Mutational trials of a minibinder against an Actinomadura Mce-associated membrane protein

The target was an Mce-associated membrane protein from Actinomadura. Its site combined a largely nonpolar surface, formed by helices, strands and loops, with a border of polar and basic side chains.

Target sequence: MRASIKQRARRTSASSERRTGREPSPRRGKHFADTGTGERGATKRRGRGMVGWALVVAAVVFLGWSSWAVWQDGSGEQSGPDRTRDVVLNSARQQISALNTMDPAQVDAGLRAWLDASTGPLREQLERDAAQNRVKIGRSTTSAAATVTGVAVTSLDVRAGKAKVIASVQVKLTLRGGSPTLQRKRFEAGTARTASGWRLESVTAIPAGAR

Starting design, a 94-residue minibinder: EELDFDPSELSLEEKAEYFREYKDEEGAEAFVYLYKNDEQSALKLLNKLSQEDEEEAYEFMEYILREYKKRYPGKSEELDDFLSFLLIMSSIFR

Predicted starting complex, target first:
């Protein structure tokens, strides 16, 4: 493949592009002078950069990354990984608790909490199943409440914005207001950085040994 | 009667021993009987089995749900709703 992802040369099919003169005229006096003045530029300062801004941001990030690597060797390791690990731990603790929590008297709030805790494949699964789950949980008289008893980061890739955690959870199940039943579960979870913070993209139960 | 013994006379561990061996239709019939006679003991037992082997316990729940619906058709009951809830919660993690 000859393709570089940056080879999407725009065909400039935007309608505003239609009026940029196609003629290779050296200098269209009035036409160029009218468009070249600072007054026209001032009246046209819309947030035009939104569409093309992604390419500019990518270039700036690349150049900044390159300059950082050449210029700053000891690059702030003091706060980067350790602070990010703490953020991941705190986020995962809350999100794993949310995924193991459901009050059937407030099913919509519970399902929103599940979606807010998730991203990627996990969120897509929860979205697909939401209508069915709403009906089934809404009929139910069982509630679940979770307490995360331990969480640890097992891998962290700050640059990729990915991490893996393990967690131990106690889930209290209560049927029709009876005496609660306690389950202990362990999970391995994948989490990813999003614009709104770290979110779970996968959660898998780890079998508990009989010990 | 489908059981030759009264399950209420067995300890939680003795009941668990039986259901570790019989996570099938026969066990599901026994479990439904236990649930109708002592709901809290049945739920404690299922919780114990789930902690020992969650995947096998969820497979057994499918047998229990099928047997419960066969015996008590039509109306959704506490057990049907409970097992459906557990299956939904487990599907998030697997």
């Amino acid at each position: 493949m000859r393709a570089s992802i940056k080879q999407r040369a725009r065909r400039t099919s935007a309608s505003s592009e239609r009026r940029t003169g196609r003629e290779p005229s050296p200098r269209r006096g009035k036409h160029f002078a009218d468009t070249g003045t600072g007054e026209r530029g001032a009246t046209k300062r819309r947030g035009r950069g939104m569409v093309g801004w992604a390419l500019v941001v990518a270039a700036v990030v690349f150049l900044g990354w390159s300059s950082w690597a050449v210029w700053q060797d000891g690059s702030g390791e003091q706060s980067g990984p350790d602070r990010t690990r703490d953020v991941v731990l705190n986020s995962a603790r809350q999100q794993i608790s949310a995924l193991n929590t459901m009050d059937p008297a407030q099913v919509d709030a519970g399902l929103r909490a599940w979606l807010d805790a998730s991203t990627g494949p996990l969120r897509e699964q929860l979205e697909r199943d939401a209508a069915q789950n709403r009906v089934k949980i809404g009929r139910s008289t069982t509630s679940a409440a979770a307490t995360v008893t331990g969480v640890a980061v097992t891998s962290l890739d700050v640059r990729a914005g990915k991490a893996k955690v393990i967690a131990s959870v106690q889930v209290k199940l209560t049927l029709r207001g009876g005496s609660p039943t306690l389950q202990r579960k362990r999970f391995e979870a994948g989490t990813a950085r999003t614009a709104s913070g770290w979110r779970l993209e996968s959660v898998t139960a780890i079998p508990a040994g009989a010990r | 009667e489908e059981l030759d013994f009264d399950p209420s006379e067995l300890s939680l561990e003795e009941k668990a021993e039986y259901f570790r061996e019989y996570k099938d239709e026969e066990g599901a019939e026994a479990f439904v009987y236990l649930y109708k006679n002592d709901e809290q003991s049945a739920l404690k037992l299922l919780n114990k089995l789930s902690q020992e082997d969650e995947e096998e316990a969820y497979e057994f729940m499918e047998y229990i749900l099928r047997e419960y619906k066969k015996r008590y058709p039509g109306k959704s009951e506490e057990l049907d709703d409970f097992l459906s809830f557990l299956l939904i919660m487990s599907s998030i993690f697997r």

All structures and binding outcomes described here were computed, and none was measured.

In the starting complex, binder helix 5 laid F82, F85, L86, I88 and M89 across a target surface that included M102, W114, I137, T142, L173 and L175. The following binder loop brought I92 and F93 against target L99, while helix 3 ran beside the target strand carrying T181 to Q183. Each trial mutated the working design, meaning the best binder up to that point. All mutations were in the binder, and every residue numbered above 94 belonged to the target.

Trial 1. When N47Q, M89V and F93L were introduced, predicted binding became far looser. N47 in helix 3 had hydrogen-bonded to target Q183 and the L182 backbone, M89 had rested on N100 and W114, and F93 had sat among L99, N100, F187 and V203. The variant could not be placed reliably on the target. Shrinking two nonpolar side chains may have left gaps, but the mutations were not tested separately, and the starting design was kept.

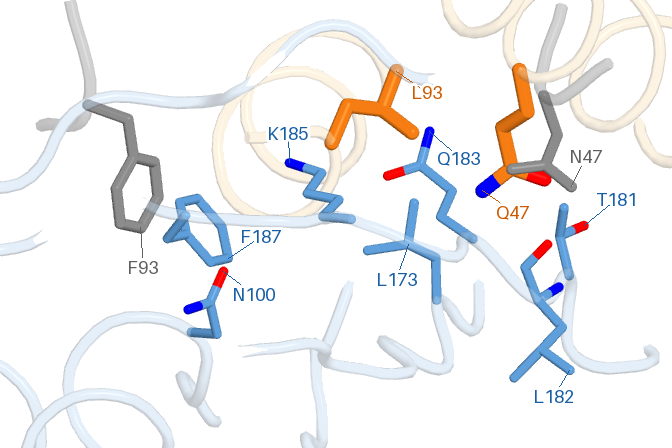
Binder F93L and N47Q laid onto the earlier pose, with old side chains in gray, new ones in orange, and target residues including N100, Q183 and F187 in blue. Each close-up shows one of several predicted models, with close polar atoms joined by dashes; the discussion ignores those that don't recur across predictions.

Trial 2. With the binder carrying D80M, L86M and I88V, all in helix 5, its predicted affinity rose. V88 retained the packing of isoleucine against target W114, N133, K136 and I137, suggesting that a smaller branched side chain sufficed. Position 86 lost its contact with L173, and position 80 its faint one with R139. As the binder shifted, Q40, K44 and S84 reached target S179, T181 and K136, respectively, while N47 lost its bond to L182. No single mutation could be credited, and all three entered the working design.

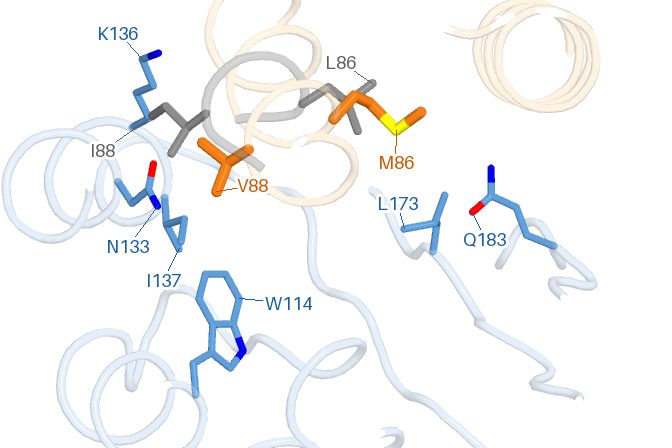
Binder I88V and L86M near target W114, I137 and L173, with the old binder laid onto the new pose.

Trial 3. The E26R and L65Q variant was evaluated, and the computed verdict was beneficial. E26 in helix 2 had touched target R8, whereas R26 made no lasting contact, and position 65 in helix 4 made none in either form. The pose moved, but the contacts did not explain the gain. Both mutations were carried forward.

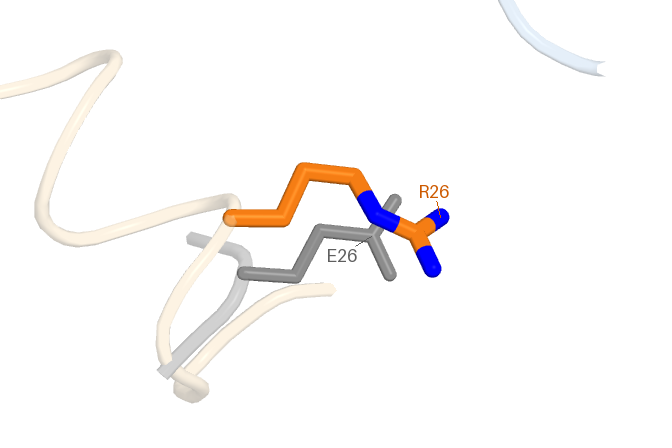
Binder E26R, with the old binder laid onto the new pose and no target residue near enough to draw.

Trial 4. N37K merited a look, because it impaired modelled binding. Neither side chain at this helix 2 position engaged the target, but the binder shifted and its E39 came away from target L175. The harm may therefore have been indirect. The working design was unchanged.

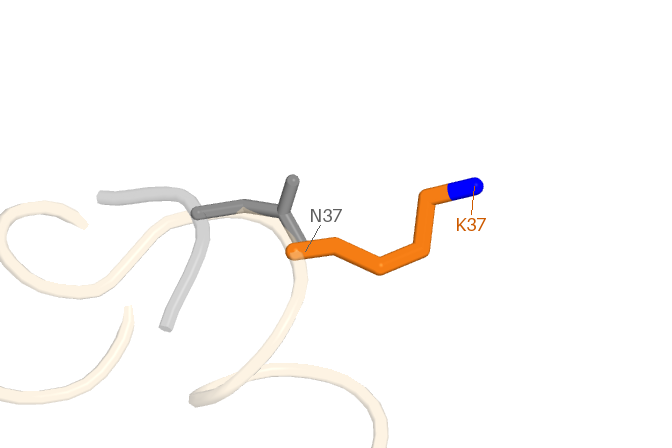
Binder N37K, with the old binder superimposed on the new pose and no target residue in drawing range.

Trial 5. Introducing Y18F, E52L and F85M gave much looser predicted binding, with no dependable placement of the binder. Y18 in helix 1 and E52 in helix 3 had made no regular target contact, whereas the F85 ring had nestled among target M102, I137, S140 and T142 to A144. Exchanging that broad, rigid ring for a flexible chain was the likeliest cause, although it was not isolated. The set was discarded.

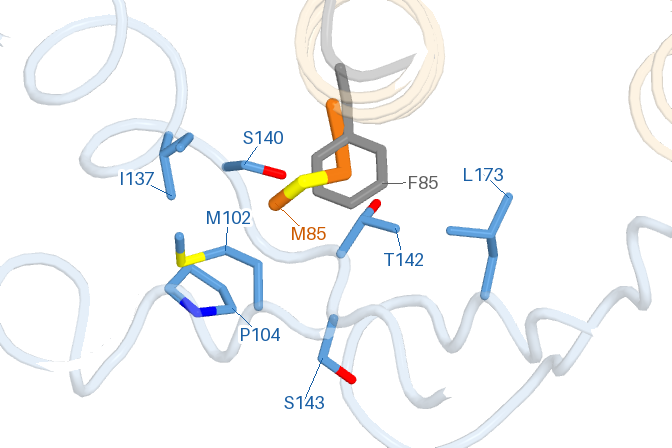
Binder F85M among target M102, I137, S140 and T142.

Trial 6. Once the binder carried E39P, its expected affinity fell. E39 in helix 3 had leaned on target L175 and formed a salt bridge with R176. Proline did neither, and the pose changed. The lost charge pair plausibly mattered, though proline could also have altered the local backbone. Glutamate was retained.

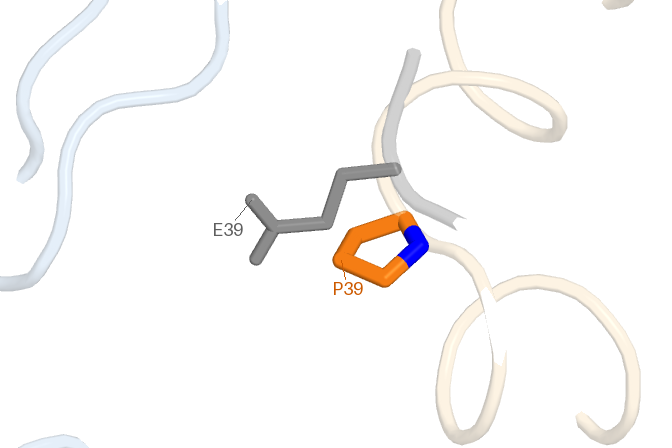
Binder E39P, with the old binder laid onto the new pose and no target residue close enough to appear.

Trial 7. For the N47Y, F85L and I92T variant, the computed verdict was strongly detrimental. N47 had contacted target Q183, F85 had covered the patch around M102 and I137, and I92 had lain against L99 and W114. No trustworthy pose emerged. Crowding by tyrosine, loss of the ring at 85 and a polar threonine on a greasy surface were all possible causes. None of the mutations was kept.

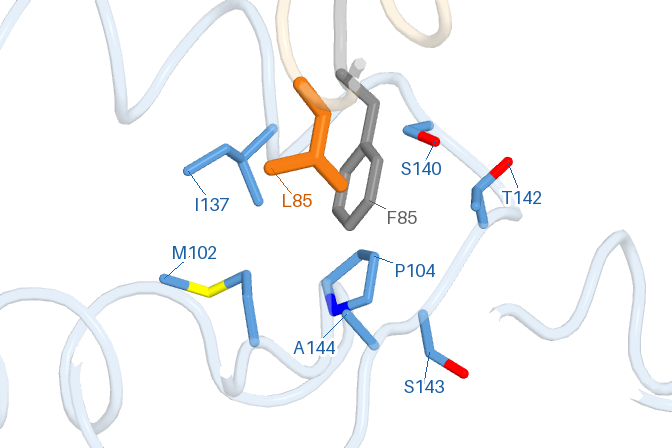
Binder F85L laid onto the earlier pose, beside target M102, I137, T142 and A144.

Trial 8. D38E, D81N and R94Y were of interest because together they severely impaired predicted binding. Loop positions 38 and 94 stayed free of the target. In helix 5, N81 kept the contact with target R139, added a hydrogen bond to its backbone and reached S140. The shifted binder also gained hydrogen bonds from S50 and Q51, but E39 left target L175 and F93 left L99. The new polar contacts apparently did not make up for the lost packing or charge, and the variant was dropped.

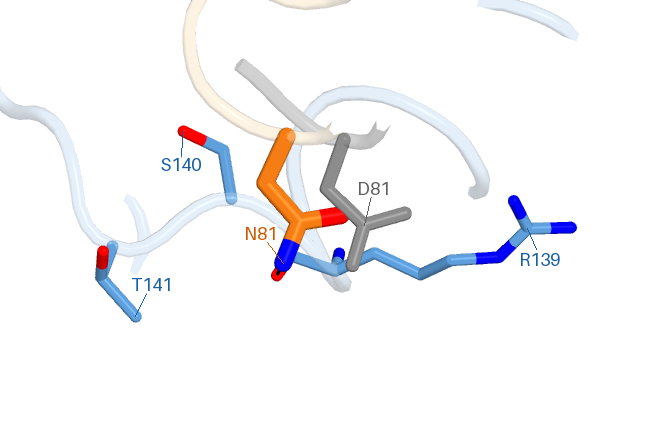
Binder D81N beside target R139, S140 and T141.

Trial 9. When K15L, A28M and N37K were introduced, predicted binding tightened. Position 15 in helix 1 and positions 28 and 37 in helix 2 had no persistent target contact before or after, so the interface offered no explanation. Because N37K alone had been unfavorable, the two nonpolar substitutions presumably offset or altered its effect, perhaps through the binder's own fold. All three joined the working design.

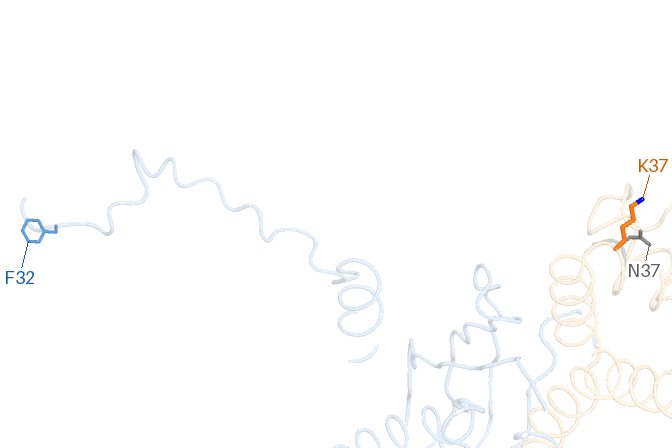
Binder N37K with target F32.

Trial 10. With L43W, E78Y and F93W in the binder, computed affinity fell sharply. L43 in helix 3 had contacted target L173, L175 and T181, but the larger W43 reached only L175. Y78 in helix 5 lay against R176 without the former salt bridge. W93 preserved the contacts of phenylalanine and added a hydrogen bond to N100. These changes pointed toward excess bulk at 43 or lost charge at 78, without clearing W93. The working design stood.

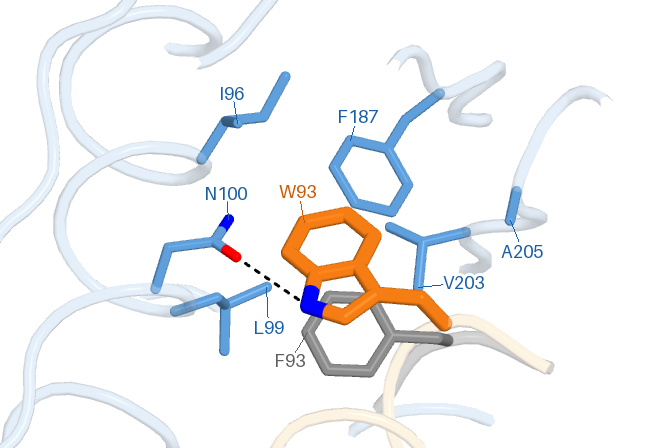
Binder F93W among target L99, N100, F187, V203 and A205.

Trial 11. The Q40K, D81E and F85Y variant was assessed, and the predicted effect was essentially inconsequential. K40 in helix 3 gave up hydrogen bonds to target T181 and the S179 backbone, while E81 stayed on R139. Y85 kept T142 and reached L173 but left the rest of the phenylalanine's patch. In the altered pose, binder Y35 met target L175 and N47 bonded to the R184 backbone, perhaps compensating. Another aromatic ring thus seemed tolerable at 85 in this combination, but the variant was not adopted.

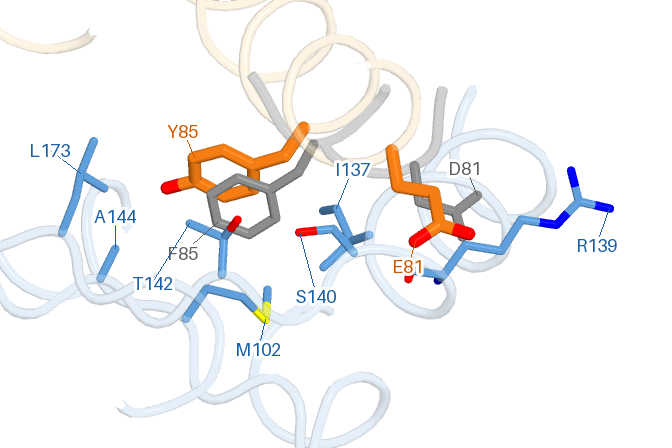
Binder F85Y and D81E near target M102, R139, T142 and L173.

Trial 12. L43V merited attention, because it improved modelled binding. Valine remained against target L175 and T181 while releasing L173, and Y35 in binder helix 2 gained contact with L175. The shorter side chain may have let the neighboring helix settle closer, a reading consistent with the poor result of the W43 combination. L43V was carried forward.

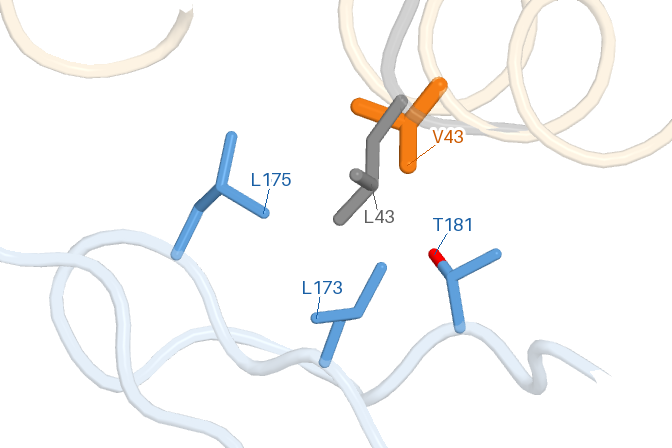
Binder L43V beside target L173, L175 and T181.

Trial 13. Introducing D81E, M89V and S91L into helix 5 produced far looser predicted binding and left the pose uncertain. D81 had contacted target R139, M89 had spanned N100, M102 and W114, and S91 had only grazed Q125. D81E had been tolerated in trial 11, whereas both variants containing M89V lacked a reliable pose. Valine may have been too short to replace methionine, although it was never tested alone. The mutations were rejected.

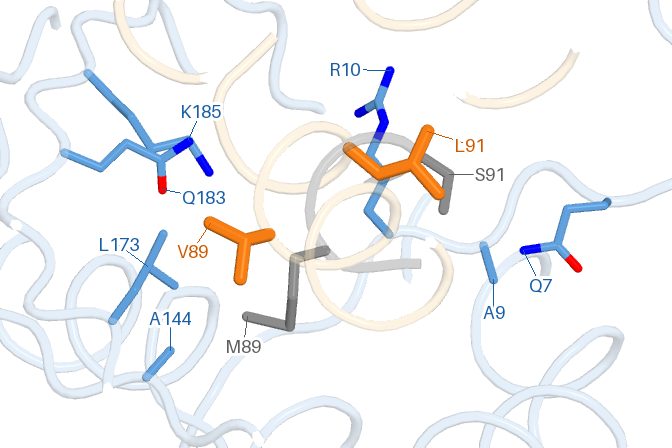
Binder M89V and S91L laid onto the earlier pose, with target residues including A144, L173, Q183 and K185.

Trial 14. When the binder carried E52I and E59H, its expected affinity held roughly steady. Position 52 in helix 3 traded a glancing contact with target P207 for one with A210, and position 59 in helix 4 remained unengaged. Both seemed too peripheral to matter much, and neither mutation was kept.

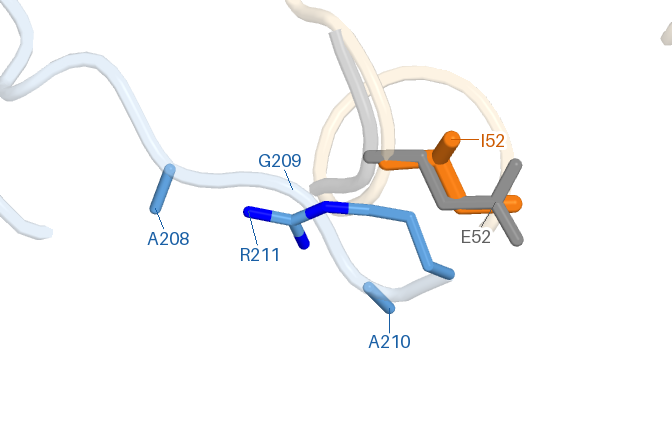
Binder E52I near target A208 to R211.

Trial 15. For the F93H variant, the computed verdict was close to neutral. Histidine stayed against target F187 and V203 and packed against T204 and A205, but lost L99, N100 and the backbone hydrogen bond to A205. A smaller, more polar ring apparently served about as well in this loop position, perhaps because it still offered a flat face. F93 remained in the working design.

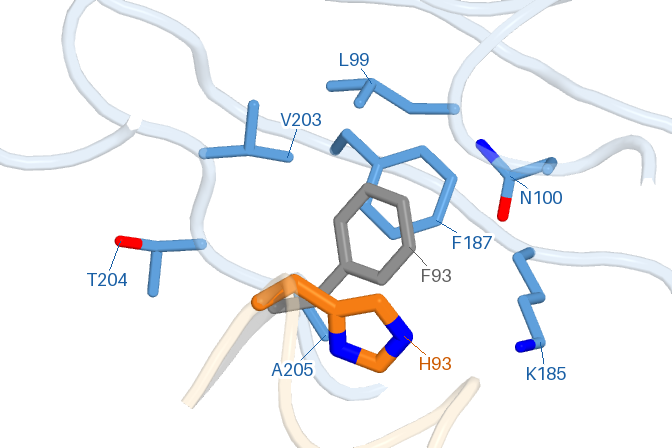
Binder F93H among target L99, F187, V203, T204 and A205.

Trial 16. M28Y, V88K and S90I were worth examining, because together they greatly impaired predicted binding. K88 hydrogen-bonded to target N133 and still touched I137, but lost W114 and K136. Y28 made no stable contact, and I90 in helix 5 merely brushed K185. The binder moved, separating Y35, Q51 and E54 from target L175, A208 and A205, respectively. A positive charge beside target K136, on a partly nonpolar patch, was a plausible but unisolated cause. The variant was set aside.

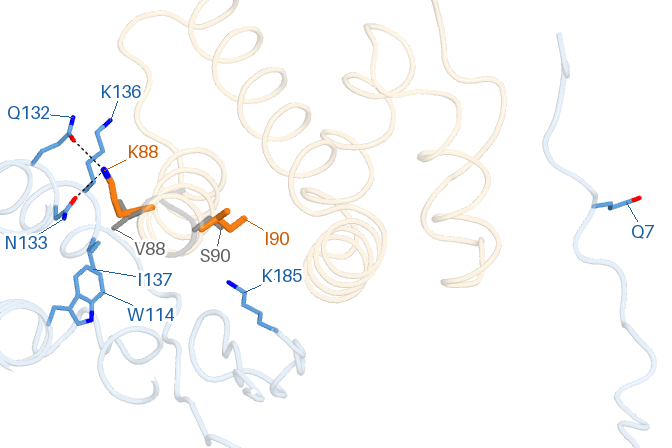
Binder V88K and S90I near target W114, N133, K136, I137 and K185.

Trial 17. When Q40L, M86L and V88F were introduced, modelled binding became much looser. Position 40 remained marginal, and L86 only skimmed target L173, against which M86 had by then packed. F88 left K136 and extended to L111, D129 and A130, but the binder shifted and lost the same Y35, Q51 and E54 contacts as in trial 16. That repetition suggested that a large residue at 88 displaced the binder, whatever it gained locally. The working design was retained.

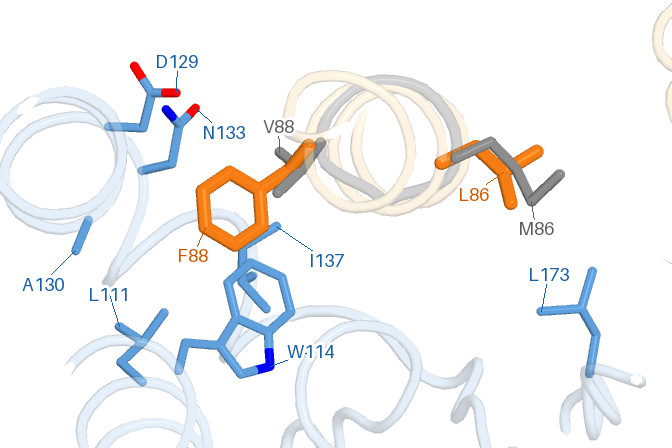
Binder V88F and M86L with target L111, W114, D129, N133 and L173.

The best design was the one produced in trial 12, which was predicted to bind far better than the start and had a confidently modelled interface. It carried K15L, E26R, A28M, N37K, L43V, L65Q, D80M, L86M and I88V.

Final design: EELDFDPSELSLEELAEYFREYKDERGMEAFVYLYKKDEQSAVKLLNKLSQEDEEEAYEFMEYIQREYKKRYPGKSEELMDFLSFMLVMSSIFR

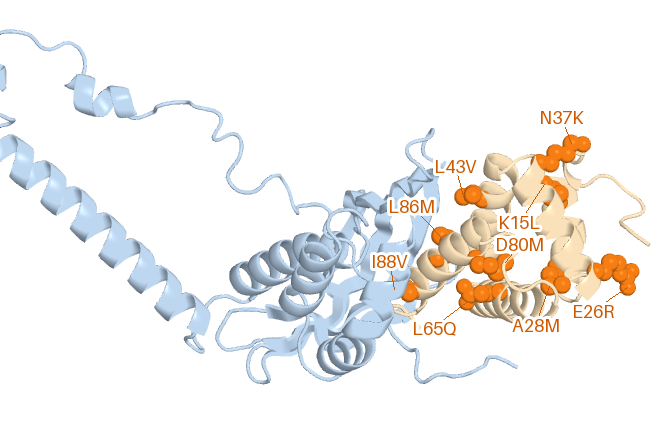
The whole final complex, with the target in pale blue, the binder in pale orange and side chains that differ from the start as orange spheres.

Overall, the predictions favored a binder with a closely fitted nonpolar face on helix 5 and the following loop. That meant an aromatic ring at 85 near target M102 and I137, a small branched residue at 88 against W114 and I137, and probably the reach of methionine at 89. F82, M86 and I92 completed this face, together with a flat ring at 93 beside target F187 and V203, where phenylalanine and histidine performed similarly. Along the target strands, the predictions preferred valine to leucine at 43, with binder Y35 joining it on target L175. The best design also kept glutamates at 39 and 78 paired with target R176, and hydrogen bonds from N47 and Q51 to the target backbone.

The predictions argued against proline at 39 and, on the weaker evidence of combined mutations, against bulk at 43, large or charged residues at 88, nonaromatic residues at 85 and valine at 89. They favored preserving the fit of the whole interface over adding contacts at one spot, and they sometimes rewarded changes away from the interface for reasons the contacts did not reveal.